The site on the Bacillota protein CopB considered here posed a problem of mixed chemistry. A helix end and its adjoining loop presented carboxylates, amides and exposed backbone, which are costly to strip of water unless given new partners, while a neighbouring helix offered a largely nonpolar surface. An antibody Fv had to accommodate both. Every structure and binding effect described here was predicted by computation rather than measured.

Target sequence: MAYNAKSQRDYNNKCNVVRLKYTEKETKEYNRLIRYIENTDQTKTAYIKALIKSDLDNKGITYNE

Starting Fv: VH: QVQLVQSGAEVKKPGASVKVSCETSGYSLTDYSISWVRQAPGHGLEWMGWINKFFGATNYAQKLQGRVTMTTDTSTSTAYMELRSLRSDDTAVYYCARNTDSGPFLAYWGQGTLVTVSS VL: DIQMTQSPSSVSASVGDRVTITCRASQGNSKYLAWFQHKPGKAPKLLIYAASNLQSGVPSRFSGSGSGTDFTLTISSLQPEDFATYYCQQKYGGRRTFGQGTRLEIK

Backbone model:
Amino acid sequence: MAYNAKSQRDYNNKCNVVRLKYTEKETKEYNRLIRYIENTDQTKTAYIKALIKSDLDNKGITYNE
Amino acid sequence: QVQLVQSGAEVKKPGASVKVSCETSGYSLTDYSISWVRQAPGHGLEWMGWINKFFGATNYAQKLQGRVTMTTDTSTSTAYMELRSLRSDDTAVYYCARNTDSGPFLAYWGQGTLVTVSS
Amino acid sequence: DIQMTQSPSSVSASVGDRVTITCRASQGNSKYLAWFQHKPGKAPKLLIYAASNLQSGVPSRFSGSGSGTDFTLTISSLQPEDFATYYCQQKYGGRRTFGQGTRLEIK
């Protein structure tokens, strides 16, 4: 399938984004995260989303408006 | 030392299923995913998928979706790959493999399991 | 899924020769590019990781280079034990893809 730059930009503009920054002082914590997700073949995005979903589910936070 | 030891060779008829085991030692199965790779006679290596213990996550090669199931049993430190609805072109040597701890690179391999599918 | 193309499909060479094998990936980068050696009856062996890093226990005559989508594996002085099939592998989008392989044969 050929890449379409315009379609990709349109999709990205509709996404909700959460940004996480590890500062230089937090490098050891960042490194252990990367080691774990790479050892388990995951991505940062998938790992973090699964943890957040699990936490919210455990707290009973529903999808209600 | 890390070791991956696989179950023995299998002969199956078309339409059957096969389940190959991969017993791990020298590390905790919860800390690394297991990938499965196969090679049919006269063909190259083909990645089949991986499984990890984080929420039981799996990722399967697109062409195998719906026919493959990967599982683990932490009490026996064993990973399993089940392939259903076997066809003759599923005849191959099947390998399990684990990543290094310096990146997602398959450094540790089982000895391989020959699966022959014939009528 | 990405496409991985190796060249050549086979090469015939003599002990002592310099051999270069190339791999082109449709996507991905050098961070996840690996090279494997595979001999009949044996498990694949990791040679190079992250395009250019030599795996522990692999002889220094093996080297890898490249970036972006174009990568090479070089054997600087071929030895008898190097006759095998070589595969590049890329990890992209959570999935892995091997090249079709390059068979290295004795001349």
């Amino acid at each position: 399938m050929a890449y379409n730059a315009k379609s990709q930009r349109d999709y990205n503009n509709k996404c909700n984004v959460v940004r996480l920054k590890y500062t230089e002082k937090e490098t050891k914590e960042y490194n252990r995260l990367i080691r774990y997700i790479e050892n388990t073949d995951q991505t940062k995005t998938a790992y973090i989303k699964a943890l957040i979903k699990s936490d919210l589910d455990n707290k009973g936070i529903t999808y209600n408006e | 030392q890390v070791q991956l030891v696989q179950s023995g060779a299998e002969v199956k008829k078309p339409g059957a299923s096969v389940k190959v085991s991969c017993e791990t030692s020298g590390y905790s199965l919860t800390d690394y995913s297991i990938s499965w790779v196969r090679q049919a006679p006269g063909h190259g290596l083909e990645w089949m998928g991986w499984i990890n213990k984080f929420f039981g996550a799996t990722n399967y090669a697109q062409k195998l979706q719906g026919r493959v199931t990967m599982t683990t049993d932490t009490s026996t430190s064993t990973a399993y790959m089940e392939l259903r609805s076997l066809r003759s072109d599923d005849t191959a040597v099947y390998y399990c493999a684990r990543n290094t701890d310096s990146g997602p690179f398959l450094a540790y391999w089982g000895q391989g399991t020959l699966v022959t599918v014939s009528s | 899924d990405i496409q991985m193309t190796q060249s050549p499909s086979s090469v015939s060479a003599s002990v002592g020769d310099r051999v270069t094998i190339t791999c082109r990936a449709s996507q991905g980068n050098s961070k996840y590019l690996a090279w494997f050696q595979h001999k009949p009856g044996k498990a694949p062996k990791l040679l190079i990781y992250a395009a250019s890093n030599l795996q522990s226990g692999v002889p220094s005559r093996f080297s890898g280079s490249g970036s972006g989508t174009d990568f090479t594996l070089t054997i600087s002085s071929l030895q008898p034990e190097d006759f095998a099939t070589y595969y590049c592998q890329q990890k992209y989008g959570g999935r892995r893809t091997f090249g079709q392989g390059t068979r290295l044969e004795i001349k």

Numbering is sequential along each chain. Antibody residues carry the prefix VH or VL, and residues without a prefix belong to the target.

In the starting model, VH S33 and VH N99 hydrogen-bonded to D41, and VL K91 and VL R96 formed salt bridges with it. VL K31 and VL Y32 engaged E38, while VH F54 and VH F55 lay against the helix bearing Y47, A50, L51 and S54. Each candidate was derived from, and compared with, the best design available at the time, termed the parent.

## Candidate 1: VH Y32K/N52I/P104G

VH Y32K/N52I/P104G greatly weakened predicted affinity for the target. No reliable pose was obtained, so only the parent's contacts could be examined. There, VH Y32 rested on N39, VH N52 hydrogen-bonded to the T40 backbone, and VH P104 lay against E38. Isoleucine cannot make that side-chain bond and glycine loosens a loop, but the damage could not be assigned to any one mutation.

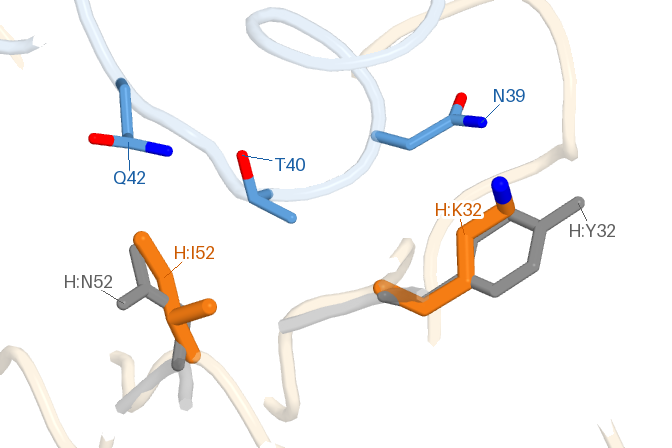
VH N52I and VH Y32K laid onto the parent's pose near N39, T40 and Q42, with old side chains gray, new ones orange and target residues blue. Only one of the repeated predictions is pictured each time, with dashes for its possible hydrogen bonds; the text counts only contacts that most of the models share.

## Candidate 2: VH D101Y

When VH D101Y was made, predicted affinity slipped. The aspartate in CDR-H3 had only grazed R35 and N39, whereas the tyrosine lay against R35 and hydrogen-bonded to it. Aromatic rings commonly pair well with arginine, and these contacts did not explain the decline.

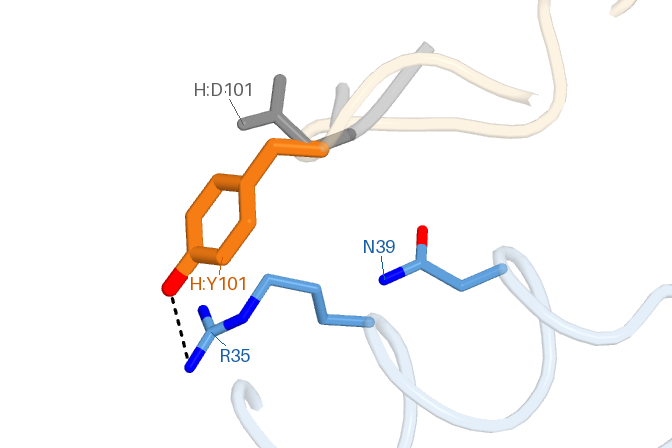
VH D101Y beside R35 and N39.

## Candidate 3: VH N52V/F55W/D101T

Following VH N52V/F55W/D101T, modelled binding was essentially unchanged, and the parent was kept. VH V52 gave up the hydrogen bond to the T40 backbone and packed against T40 and Q42, while VH S33 acquired a bond to that backbone. VH W55 retained S54 but left A50, and VH T101 merely brushed N39. Elsewhere, VH F54 lost its packing on Q42 and VL K91 its salt bridge to D41. Gains and losses may have cancelled.

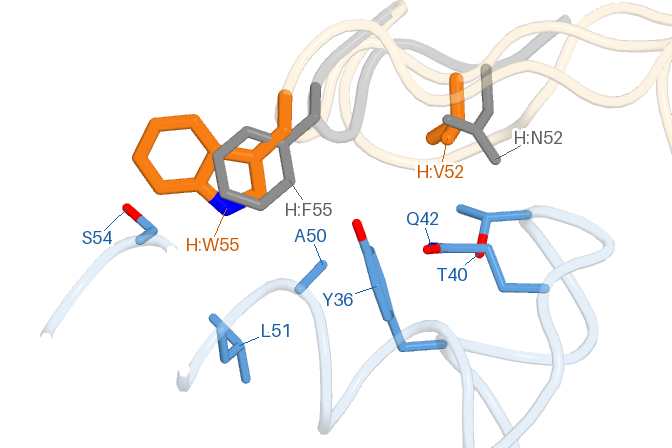
VH F55W and VH N52V among Y36, T40, Q42, A50, L51 and S54.

## Candidate 4: VH Y32F/S33L/G103Y

VH Y32F/S33L/G103Y left predicted affinity far below that of the parent, and yielded no dependable pose. In the parent, VH S33 in CDR-H1 fitted against T40 and D41 and hydrogen-bonded to both D41 and the N39 backbone. Leucine would add bulk there and remove the hydroxyl. Crowding was also conceivable at VH G103, close to E38, and the ring on N39 at VH 32 lost its own hydroxyl, so the cause remained unresolved.

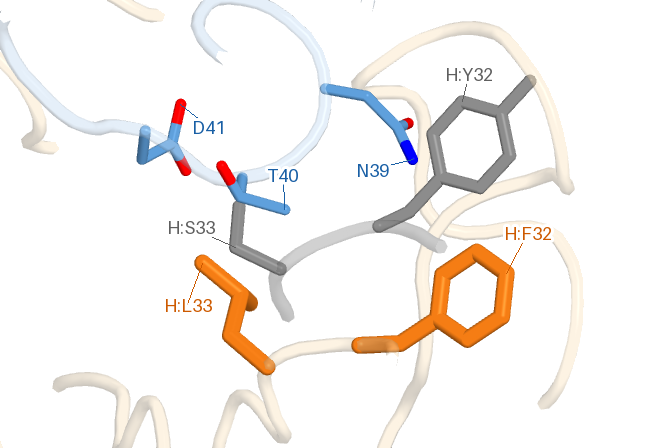
VH S33L and VH Y32F with N39, T40 and D41.

## Candidate 5: VH D31R/S35N

VH D31R/S35N improved predicted affinity, and this candidate became the parent. VH S35 had scarcely reached D41, but the longer asparagine hydrogen-bonded to it, and VL K91 gained a bond to the D41 backbone. VH R31 remained peripheral, skimming Y36 as well as the N39 and T40 that the aspartate had grazed. An added donor for the carboxylate was a plausible explanation, although replacing a negative charge near this acidic loop may also have helped.

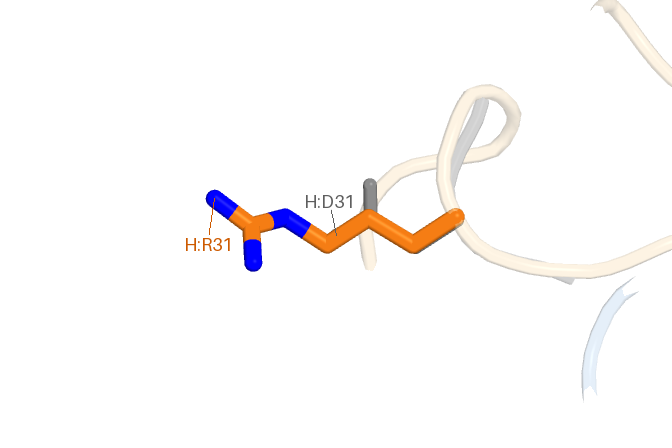
VH D31R, with no target residue close enough to be drawn.

## Candidate 6: VH F55P

With VH F55P, computed affinity climbed, and the mutation was carried forward. The phenylalanine in CDR-H2 had covered A50 and S54, whereas proline touched only A50. Next door, VH F54 exchanged its packing on Q42 for a hydrogen bond from its own backbone to that residue. Because proline restricts the main chain, it may have held the loop in a shape suited to this bond, outweighing the smaller contact surface.

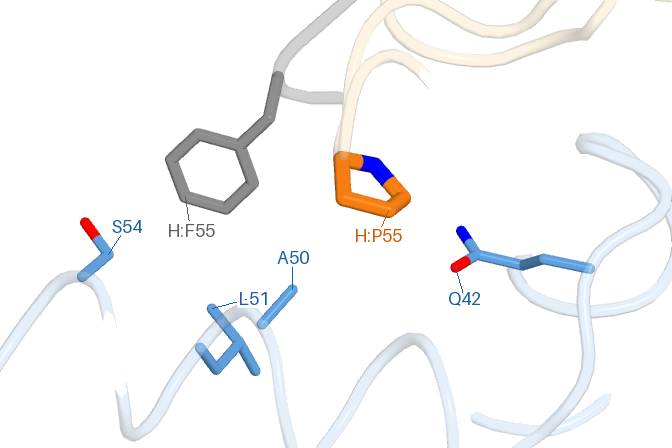
VH F55P facing Q42, A50, L51 and S54.

## Candidate 7: VH D101Y/S102V

After VH D101Y/S102V, the complex showed about the same predicted binding, so neither mutation was retained. In this parent, VH D101 hydrogen-bonded to N39, and tyrosine traded that bond for packing and hydrogen bonding with R35. VH V102 just reached E38, where the serine had made no persistent contact, and VL Y32 gained packing on E38. The exchange of partners brought no evident net benefit.

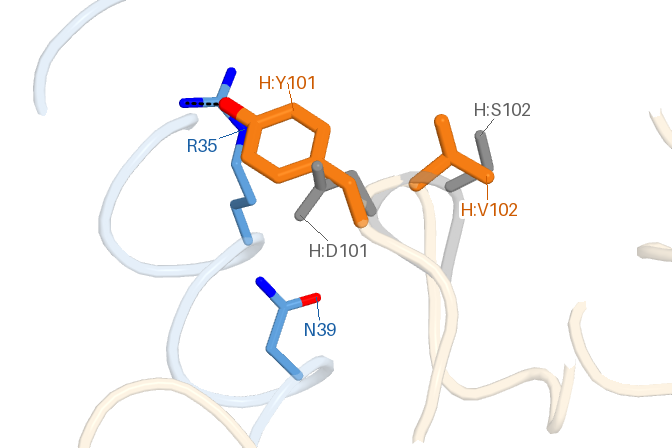
VH D101Y and VH S102V near R35 and N39.

## Candidate 8: VH D101Y and VL L33F

VH D101Y with VL L33F retained the parent's predicted affinity without displacing it. The tyrosine again gave up the bond to N39 and lay against R35, this time without hydrogen bonding to it. VL Y32 again packed against E38. Neither leucine nor phenylalanine at VL 33, in CDR-L1, made lasting contact with the target, so any influence there was presumably indirect.

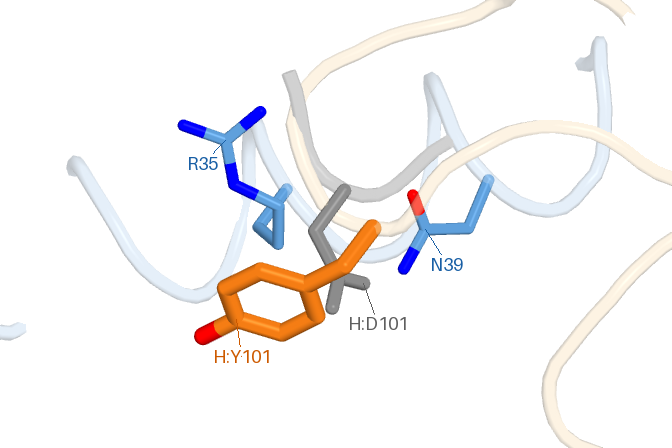
VH D101Y with R35 and N39.

## Candidate 9: VL R96P

VL R96P weakened predicted affinity. The arginine in CDR-L3 had formed a salt bridge with D41, and proline made no stable contact in its place. This single mutation suggested that the carboxylate needed the positive charge even with VL K91 nearby, although proline may also have distorted the loop.

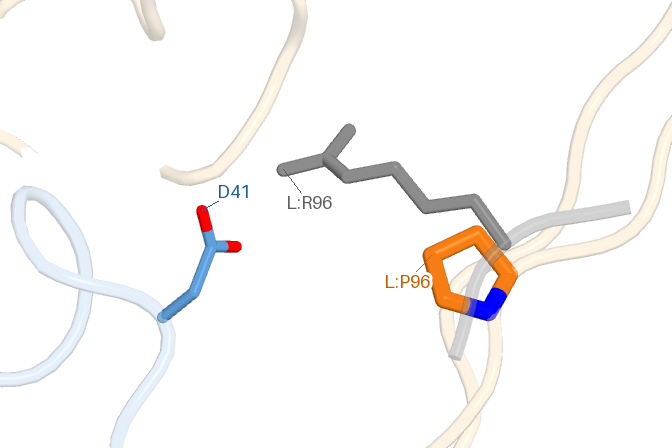
VL R96P opposite D41.

## Candidate 10: VH F54W

When VH F54W was introduced, modelled affinity was preserved, and phenylalanine stayed in the parent. Tryptophan kept the packing against Y47, A50 and L51 and the backbone hydrogen bond to Q42, and added a backbone bond to Y36. This nonpolar patch apparently accepted a larger aromatic ring without rewarding it.

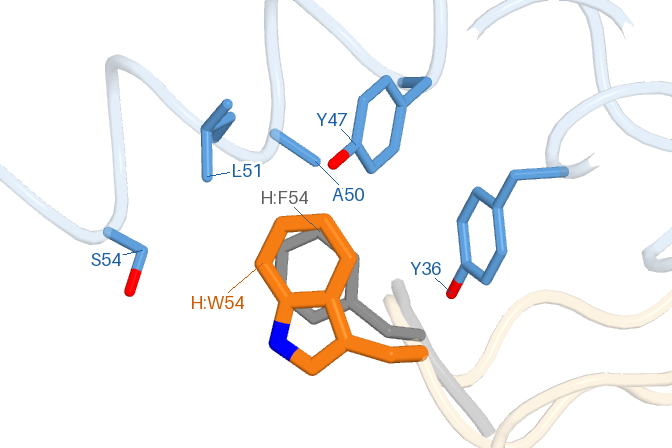
VH F54W against Y36, Y47, A50, L51 and S54.

## Candidate 11: VH K53H/D101Y/A107G

Following VH K53H/D101Y/A107G, predicted binding improved, and all three mutations passed into the new parent. VH Y101 replaced the bond to N39 with packing and a hydrogen bond at R35, and VL Y32 packed against E38. Neither VH 53 in CDR-H2 nor VH 107 in CDR-H3 held a target contact before or after.

Much the same contacts had appeared in candidate 7 without benefit, and VH D101Y alone had been unfavourable in the starting design. The gain therefore seemed to depend on one or both accompanying mutations, perhaps through loop conformation.

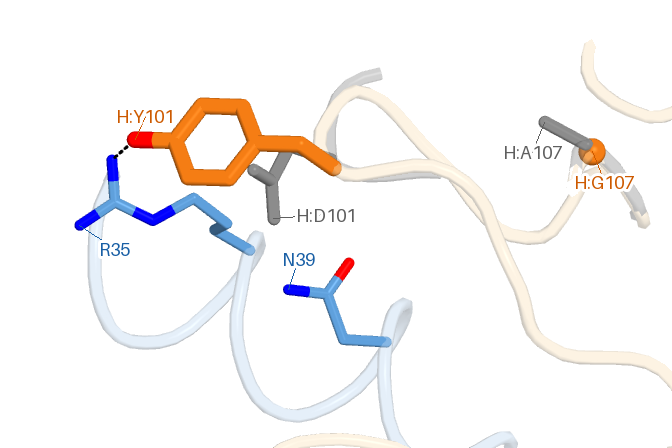
VH D101Y and VH A107G, shown with R35 and N39.

## Candidate 12: VH T30N/F54Y/S102D

VH T30N/F54Y/S102D diminished predicted affinity relative to the parent. VH Y54 kept Y47, L51 and the backbone bond to Q42, and gained one to Y36, but lost A50 and S54. VH 30 still only grazed Y36, and VH 102 only grazed E38. VH W50 gained packing on Q42, while E38 lost its salt bridge with VL K31 and its packing with VL Y32. Repulsion between the new aspartate and E38, or a hydroxyl ill suited to the nonpolar patch, could each have contributed.

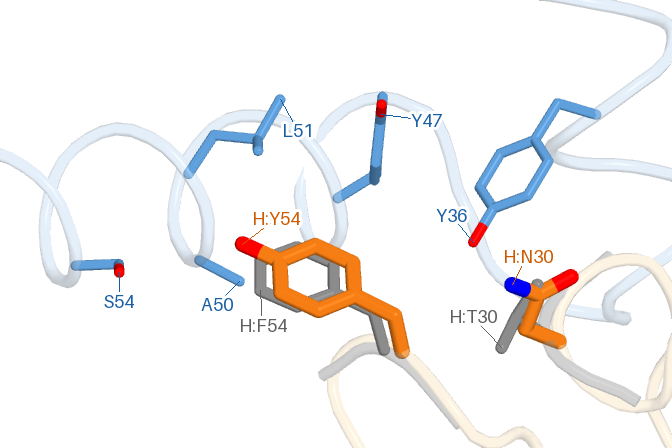
VH F54Y and VH T30N near Y36, Y47, A50, L51 and S54.

## Candidate 13: VH T30S/Y32W/P55N

VH T30S/Y32W/P55N sharply weakened predicted affinity, and the complex could not be placed with confidence. The mutations altered a marginal contact with Y36, enlarged the ring resting on N39, and removed the proline against A50. This was the third severe loss involving VH Y32, but that residue was never mutated alone, so its importance remained an inference.

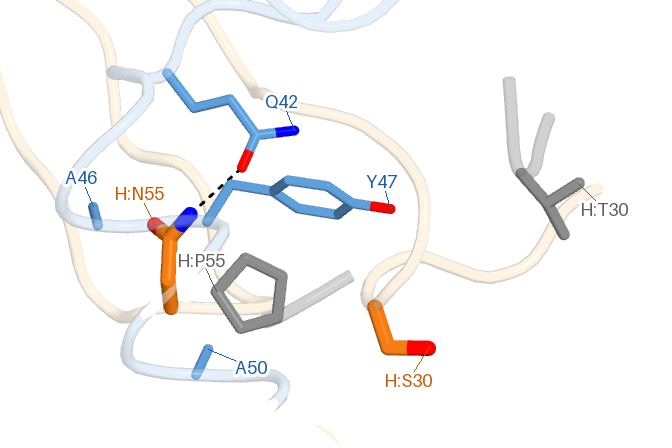
VH P55N and VH T30S, shown with Q42, A46, Y47 and A50.

## Candidate 14: VH N35S/H53A/P55F

With VH N35S/H53A/P55F, computed affinity fell steeply. Two of these mutations restored starting residues. VH S35 no longer bonded to D41, and although VH F55 regained S54, VH F54 lost both its backbone bond to Q42 and its packing on A50. VH N99 also lost its bond to the E38 backbone, while VH 53 remained out of contact. The pattern agreed with the roles inferred for VH N35 and VH P55, without separating them from the effect of the alanine.

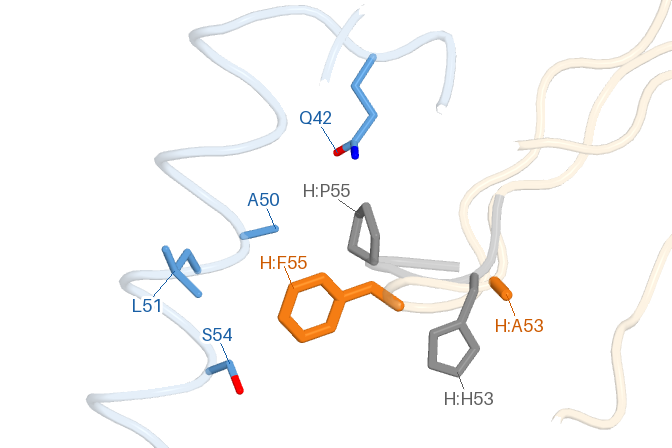
VH P55F and VH H53A near Q42, A50, L51 and S54.

## Candidate 15: VH F54M

After VH F54M, the complex showed impaired binding in the prediction. Phenylalanine had packed against Y47, A50, L51 and S54 and made a backbone bond to Q42. Methionine lost all of these and formed only a backbone bond to Y36. Since tryptophan had been tolerated, the patch appeared to require a broad, rigid ring, and hydrophobicity alone seemed insufficient.

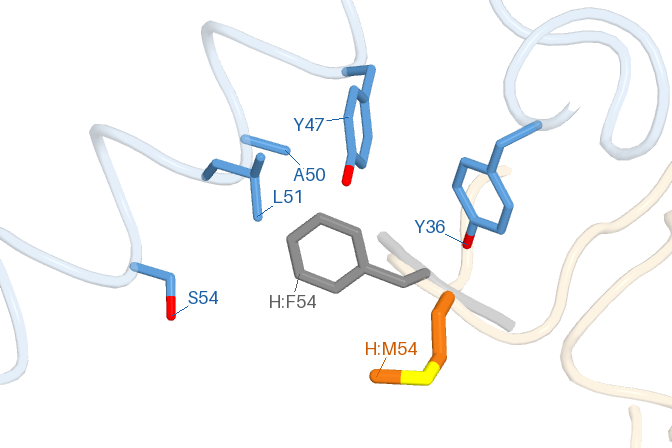
VH F54M beside Y36, Y47, A50, L51 and S54.

## Candidate 16: VH T30R/N35E/G103S

VH T30R/N35E/G103S left predicted affinity greatly diminished, with no credible pose. In the parent, VH N35 hydrogen-bonded to D41, so glutamate would have set one carboxylate against another. That repulsion was a likely contributor, although added bulk at VH 30 near Y36, or at VH 103 near E38 and N39, could not be excluded.

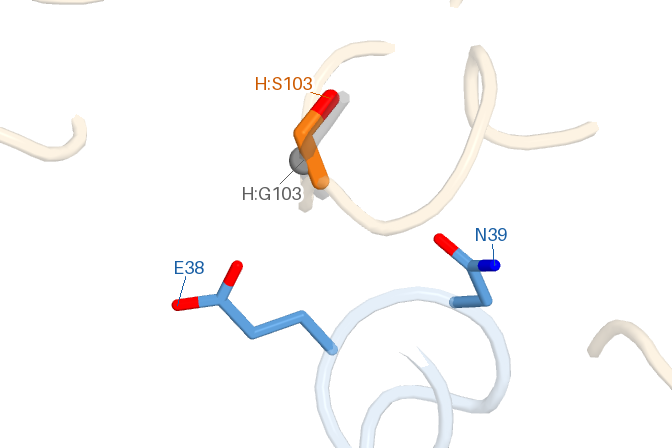
VH G103S laid onto the parent's pose beside E38 and N39.

## The resulting design and the preferences of the site

The best design overall was candidate 11, which carried VH D31R/S35N/K53H/F55P/D101Y/A107G. It was predicted to bind far better than the starting Fv, although its modelled interface was only moderately confident.

Final Fv: VH: QVQLVQSGAEVKKPGASVKVSCETSGYSLTRYSINWVRQAPGHGLEWMGWINHFPGATNYAQKLQGRVTMTTDTSTSTAYMELRSLRSDDTAVYYCARNTYSGPFLGYWGQGTLVTVSS VL: DIQMTQSPSSVSASVGDRVTITCRASQGNSKYLAWFQHKPGKAPKLLIYAASNLQSGVPSRFSGSGSGTDFTLTISSLQPEDFATYYCQQKYGGRRTFGQGTRLEIK

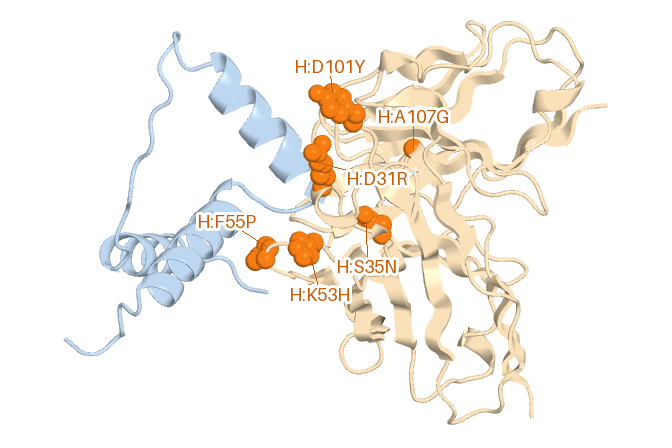
The whole final complex, with the target pale blue, the binder pale orange and side chains that differ from the start shown as orange spheres.

The predictions favoured surrounding D41 with hydrogen-bond donors at VH S33, VH N35 and VH N99 and positive charges at VL K91 and VL R96, with VH W50 packed alongside. E38 was served by VL K31, VL Y32 and VH P104, N39 by the ring of VH Y32, and the T40 backbone by VH N52. On the nonpolar helix, the models preferred phenylalanine or tryptophan at VH 54, followed by proline at VH 55. Tyrosine at VH 101 reached R35, but accompanied a predicted gain only together with VH H53 and VH G107.

The clearest changes to avoid were removing the arginine at VL 96 and substituting a flexible chain for the ring at VH 54. Evidence from combined mutations also argued, less directly, against acidic residues near D41 or E38, added bulk at VH 33 or VH 103, and replacement of VH Y32.